Interviewer: The target is a LuxR family transcriptional regulator from Alphaproteobacteria.

Target sequence: MPAASAPFQLTPTQIKVMRGVRSGQLNKQIAFELGIAEATVKAHMTALMRKLNVRNRTQVAIAAQEIALSGF

Starting minibinder: SRDLVRQIERLARYARNVLRNSDPGDPAGIRLAGALLNAMRNLIRRLAAEGYPREARRFARIYRRLRRRLRRMRQ

Folding the sequences together gives this model.
Amino acid sequence: MPAASAPFQLTPTQIKVMRGVRSGQLNKQIAFELGIAEATVKAHMTALMRKLNVRNRTQVAIAAQEIALSGF
Amino acid sequence: SRDLVRQIERLARYARNVLRNSDPGDPAGIRLAGALLNAMRNLIRRLAAEGYPREARRFARIYRRLRRRLRRMRQ
Repeated sequence: MPAASAPFQLTPTQIKVMRGVRSGQLNKQIAFELGIAEATVKAHMTALMRKLNVRNRTQVAIAAQEIALSGF
Repeated sequence: SRDLVRQIERLARYARNVLRNSDPGDPAGIRLAGALLNAMRNLIRRLAAEGYPREARRFARIYRRLRRRLRRMRQ
């Protein structure tokens, strides 16, 4: 979905990780759908938690849901 | 609208944290902060449409400050 300010769109991989987290998928399930290692998904999760300054996967899911509810 | 205000506040907090916790020129940080700010802008528009233009203008000022900070990070 094009945003009015396209330069701030997430990468396809970032979108898929965020969607999987929002949907409650396990890291293994996300990794399978993306064709990448589970360790790579875990690294994405750790980076997201650090950047958002949140303590757990549930808080990442909340951020993902907030982005989605806005029409992301 | 209470839910919208809380959602906008969370998005602003998350965007500020991403901007603080990402190195200048970090593509992932820039993109995540941008997505959070785009989401924030959309909810601010909804808040105004729901009859809360004063609160929407307050959040719009916060949004513009954070967006300016994001633009500097992209240098």

Designer: None of these binders has been made or tested; all structures and outcomes are predictions.

Interviewer: What happens with Y14W/R31A?

Designer: Binder Tyr14 rests against target Leu52 and Ala63, and binder Arg31 against target Leu10 and Thr11. The design ranks far worse than the start, with no reliable binding pose. Tryptophan may be too bulky, but neither change can be blamed individually.

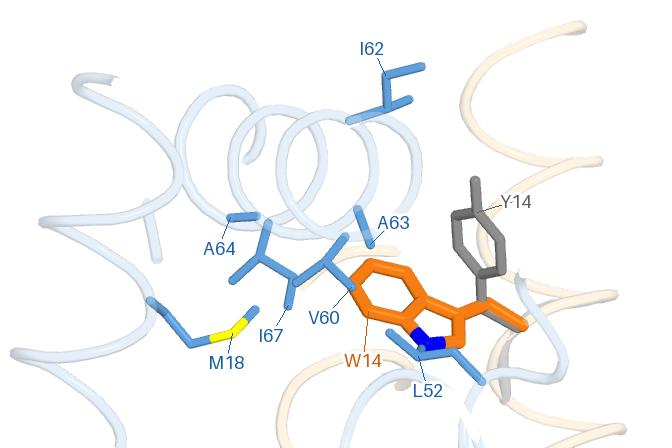
Y14W overlaid on the starting pose near target Leu52 and Ala63, with the old side chain gray, the new one orange and target residues blue. In every panel, a dashed line is a polar contact in that particular model; only those that persist from model to model count as bonds in the text.

Interviewer: And D26E?

Designer: Asp26, in a binder loop, forms a salt bridge with target Lys51. The calculation strongly disfavors the change and cannot place the binder confidently. Glutamate keeps the charge, so the contacts offer no clear explanation.

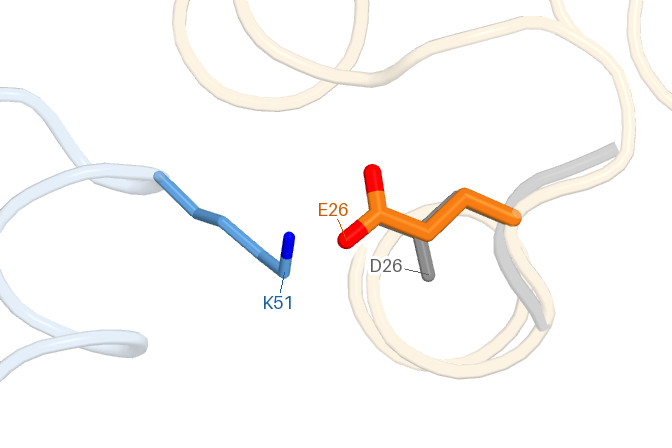
D26E overlaid on the starting pose beside target Lys51.

Interviewer: What about R10L/D26Q?

Designer: Binder Arg10 and Asp26 pair with target Glu66 and Lys51, respectively. This design is predicted to bind far worse, and its pose is uncertain. Neutralizing both side chains probably sacrifices useful charge attraction.

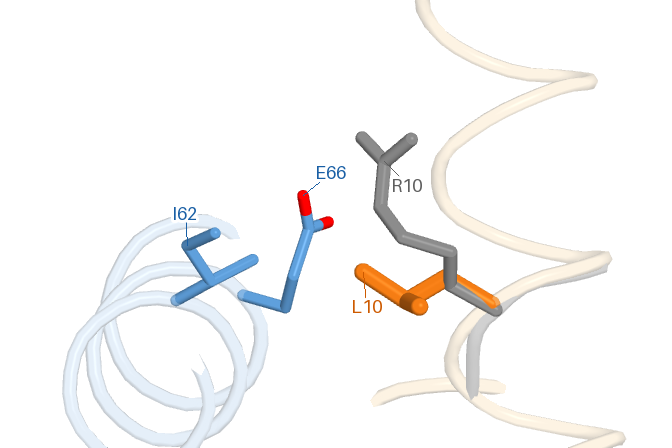
R10L overlaid near target Ile62 and Glu66.

Interviewer: How does R10W/R31S fare?

Designer: It replaces the binder arginines that meet target Glu66 and the Leu10–Thr11 stretch. It ranks far worse, without a dependable pose. Losing the Glu66 salt bridge may contribute, though the changes are not separated.

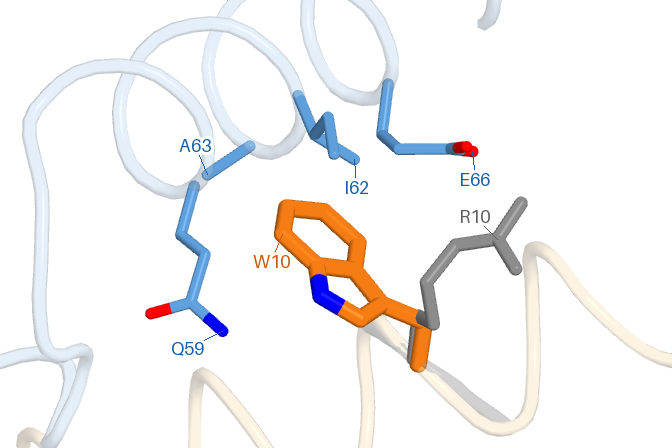
R10W overlaid near target Gln59, Ile62 and Glu66.

Interviewer: And N21W/R31V?

Designer: Binder Asn21 hydrogen-bonds to the target backbone at Arg50 and Lys51, while binder Arg31 lies on target Leu10 and Thr11. The pair is expected to hurt badly. No convincing complex emerges, perhaps because tryptophan cannot reproduce asparagine's compact hydrogen bonding.

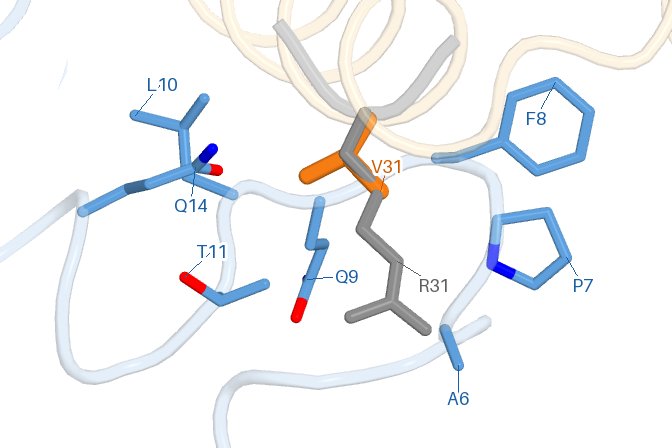
R31V near target Gln9, Leu10 and Thr11.

Interviewer: What does D26T do?

Designer: It removes the binder carboxylate facing target Lys51 and is predicted to destabilize the complex greatly. The pose is unresolved, but a short, neutral threonine presumably makes a poor partner for lysine.

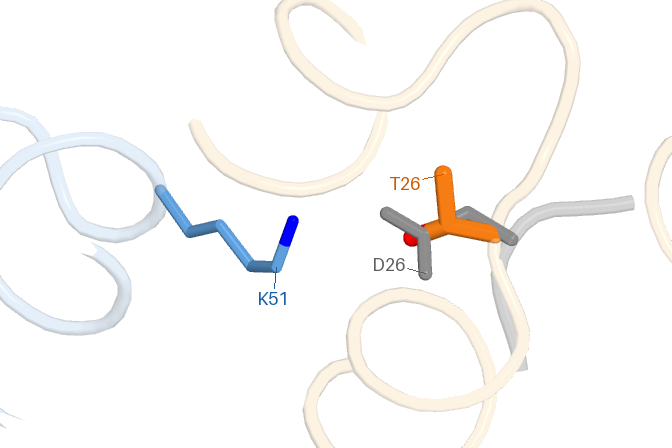
D26T overlaid beside target Lys51.

Interviewer: How about N17Q/N38D?

Designer: Binder Asn17 hydrogen-bonds to the backbone of target Leu52 and touches Asn53 beside it; binder Asn38 only grazes target Phe8. The design ranks far worse and has no trustworthy pose. A longer amide might misalign the hydrogen bond, or the added charge might be responsible.

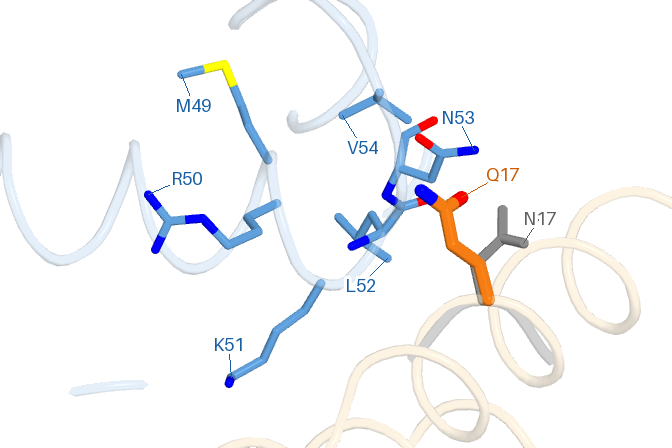
N17Q overlaid near target Leu52 and Asn53.

Interviewer: And Q7R?

Designer: Gln7, in the binder's first helix, leans on target Glu66. The variant is predicted to bind far better and becomes the best design so far. Arginine forms a salt bridge with Glu66, the likely source of the gain. Binder Arg10 and Ala35 also pick up target Ile62 and Ile67, respectively, while binder Leu43 leaves target Ser70.

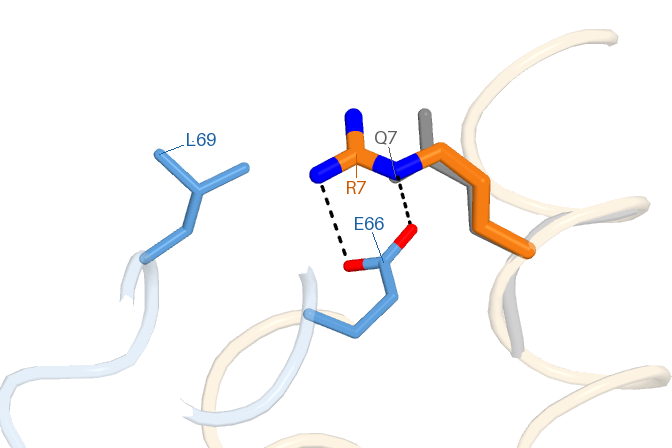
Q7R near target Glu66 and Leu69, with the old binder overlaid on the new pose.

Interviewer: With Arg7 carried forward, what does Y14K do?

Designer: Binder Tyr14 now covers target Leu52, Val54 and Ala63. Lysine is heavily disfavored, leaving no reliable pose. A flexible, charged side chain probably suits this nonpolar patch less than a ring does.

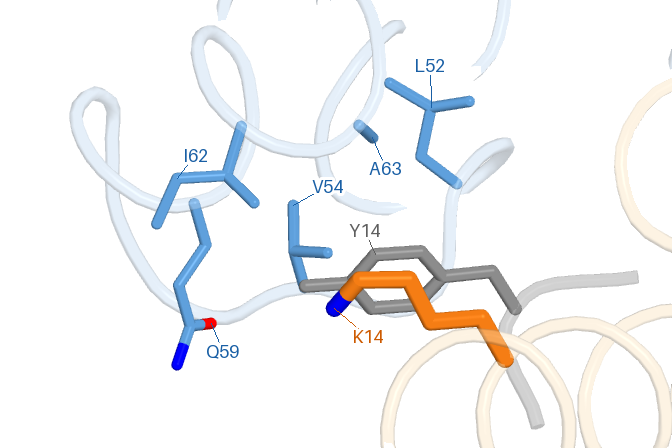
Y14K near target Leu52, Val54 and Ala63.

Interviewer: What about R10E?

Designer: Binder Arg10 touches target Ile62 and pairs with target Glu66. The design ranks far worse than the best design so far. Its placement is uncertain, but reversing the charge plausibly turns attraction into repulsion.

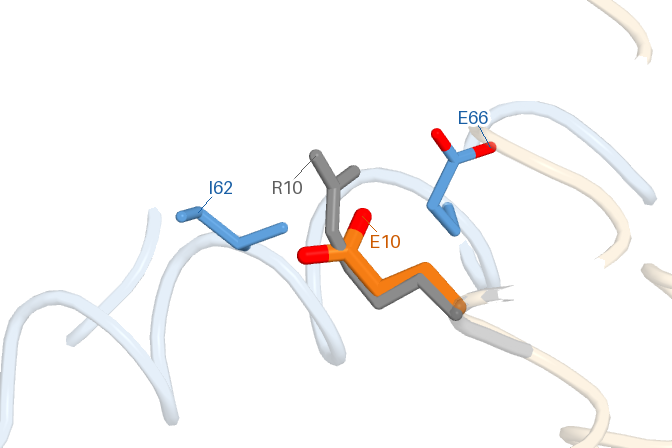
R10E near target Ile62 and Glu66.

Interviewer: And G29Y?

Designer: Gly29, early in the binder's second helix, just brushes target Lys51. Tyrosine is expected to hurt considerably. It lies against Lys51, but binder Leu32 loses target Leu52, and a backbone hydrogen bond involving binder Asn21 shifts from target Arg50 to Lys51. The ring may push its neighbors out of position.

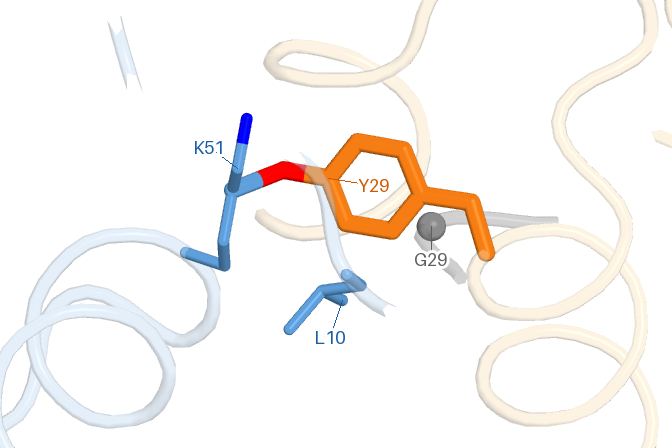
G29Y near target Leu10 and Lys51.

Interviewer: How does Y14Q compare?

Designer: It takes away the binder ring over target Leu52, Val54 and Ala63, and is predicted to bind far worse. Glutamine still reaches Leu52 and Ala63, but not Val54. Its polar amide probably covers the patch poorly.

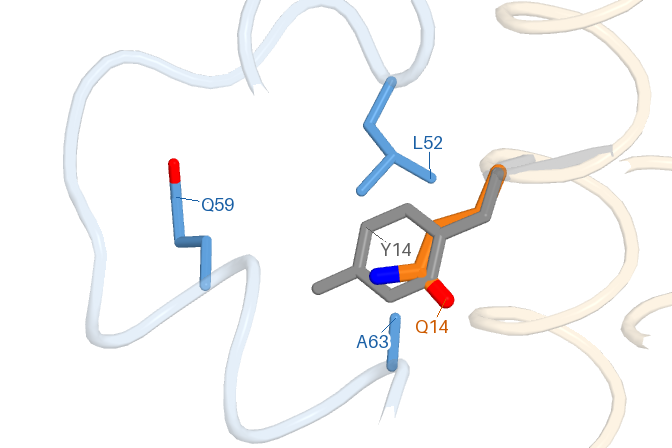
Y14Q overlaid near target Leu52, Gln59 and Ala63.

Interviewer: What happens with A39T?

Designer: Ala39, in the binder's second helix, makes only glancing contact with target Glu66, Ile67 and Ser70. The design ranks worse. Threonine settles against Ser70, while binder Leu11 loses Glu66, suggesting that the branched side chain nudges the helices apart.

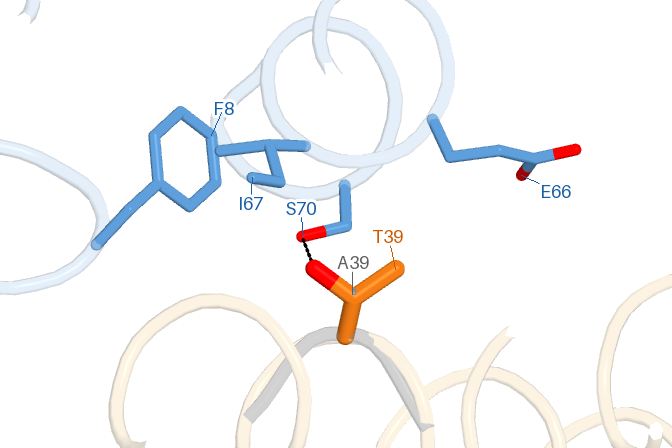
A39T overlaid near target Glu66, Ile67 and Ser70.

Interviewer: And R7H?

Designer: Binder Arg7 holds a salt bridge to target Glu66. The calculation strongly disfavors histidine. It hydrogen-bonds to Glu66 but is mostly neutral, so, as with glutamine, the missing charge probably matters. Binder Arg10 also loses target Ile62, binder Tyr14 loses target Val54, and binder Asn21 loses its bond to the target's Lys51 backbone.

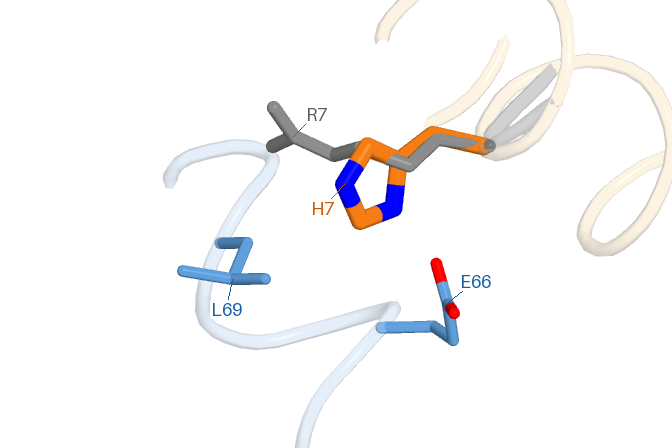
R7H overlaid near target Glu66 and Leu69.

Interviewer: What about V18I/L36I?

Designer: Binder Val18 nestles against target Lys51 and Leu52, sharing a backbone hydrogen bond with Lys51; binder Leu36 meets target Ile67. The pair is predicted to destabilize the complex severely, and no clear pose results. Both positions stay hydrophobic, so shape may matter at one or both.

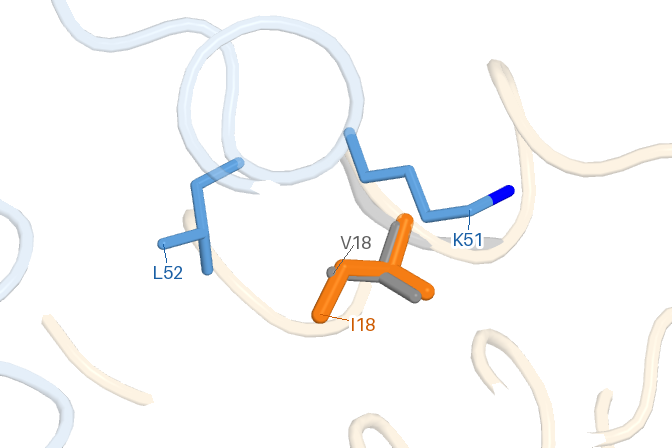
V18I overlaid near target Lys51 and Leu52.

Interviewer: How does D26E/R67M fare?

Designer: Binder Asp26 pairs with target Lys51, while Arg67, in the binder's third helix, has no consistent target contact. This ranks better and becomes the best design so far. Glu26 keeps the salt bridge, Met67 lies against target Phe8, and binder Arg31 gains contact with target Leu10. Methionine suits an aromatic neighbor and may explain the gain. D26E alone ranks far worse, but in a binder lacking Arg7, so its share here is unknown.

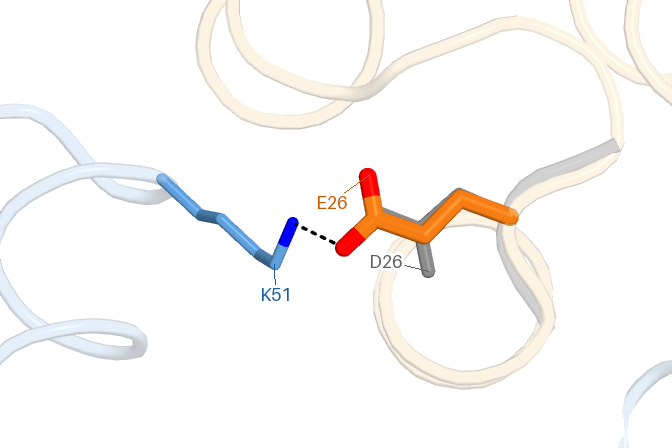
D26E beside target Lys51, with the old binder overlaid on the new pose.

Interviewer: Keeping those changes, what does R31G do?

Designer: Binder Arg31 runs along target Gln9, Leu10 and Thr11, hydrogen-bonding to the Gln9 backbone. Glycine is favored by the calculation and is kept. It scarcely meets the target, but binder Ile30 now reaches target Phe8, and binder Leu32 reaches target Leu10. Removing the long side chain may let these nonpolar groups approach. The earlier replacements at position 31 all come with other changes, so they do not test this idea.

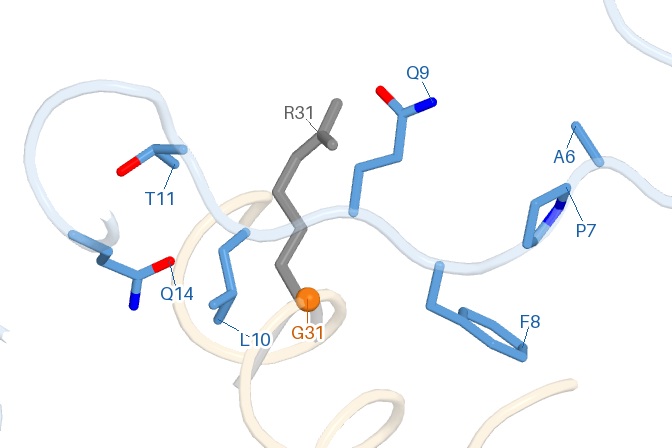
R31G near target Phe8, Gln9, Leu10 and Thr11.

Interviewer: Which design is best overall?

Designer: The one carrying Q7R/D26E/R31G/R67M, which ranks far better than the start and has a confidently predicted interface.

Its sequence: SRDLVRRIERLARYARNVLRNSDPGEPAGIGLAGALLNAMRNLIRRLAAEGYPREARRFARIYRRLMRRLRRMRQ

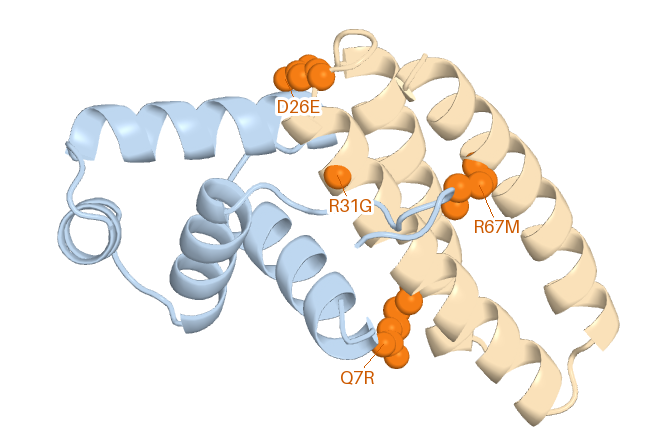
The whole complex, with the target pale blue, the binder pale orange and side chains that differ from the start as orange spheres.

Interviewer: What does this target want from a binder?

Designer: The predictions favor arginines at binder positions 7 and 10 facing target Glu66, and an acidic residue at 26 facing target Lys51; which acid works may depend on the surrounding sequence. They favor tyrosine at 14 over target Leu52, Val54 and Ala63. The best design also keeps Asn17, Val18 and Asn21, which hydrogen-bond to the target backbone from Arg50 to Leu52.

Nonpolar contacts fill out the modelled interface. Binder Leu32, Ala35 and Leu36 together cover target Leu10, Met18, Leu52 and Ile67, while binder Ile30, Met67 and Leu70 join Arg74 around target Phe8. Glycine at binder position 31 appears to leave room for that packing.

The predictions disfavor removing the positive charge at binder position 7, reversing it at 10, putting lysine or glutamine at 14, and enlarging 29 to tyrosine or 39 to threonine, where a new contact comes at the expense of existing ones.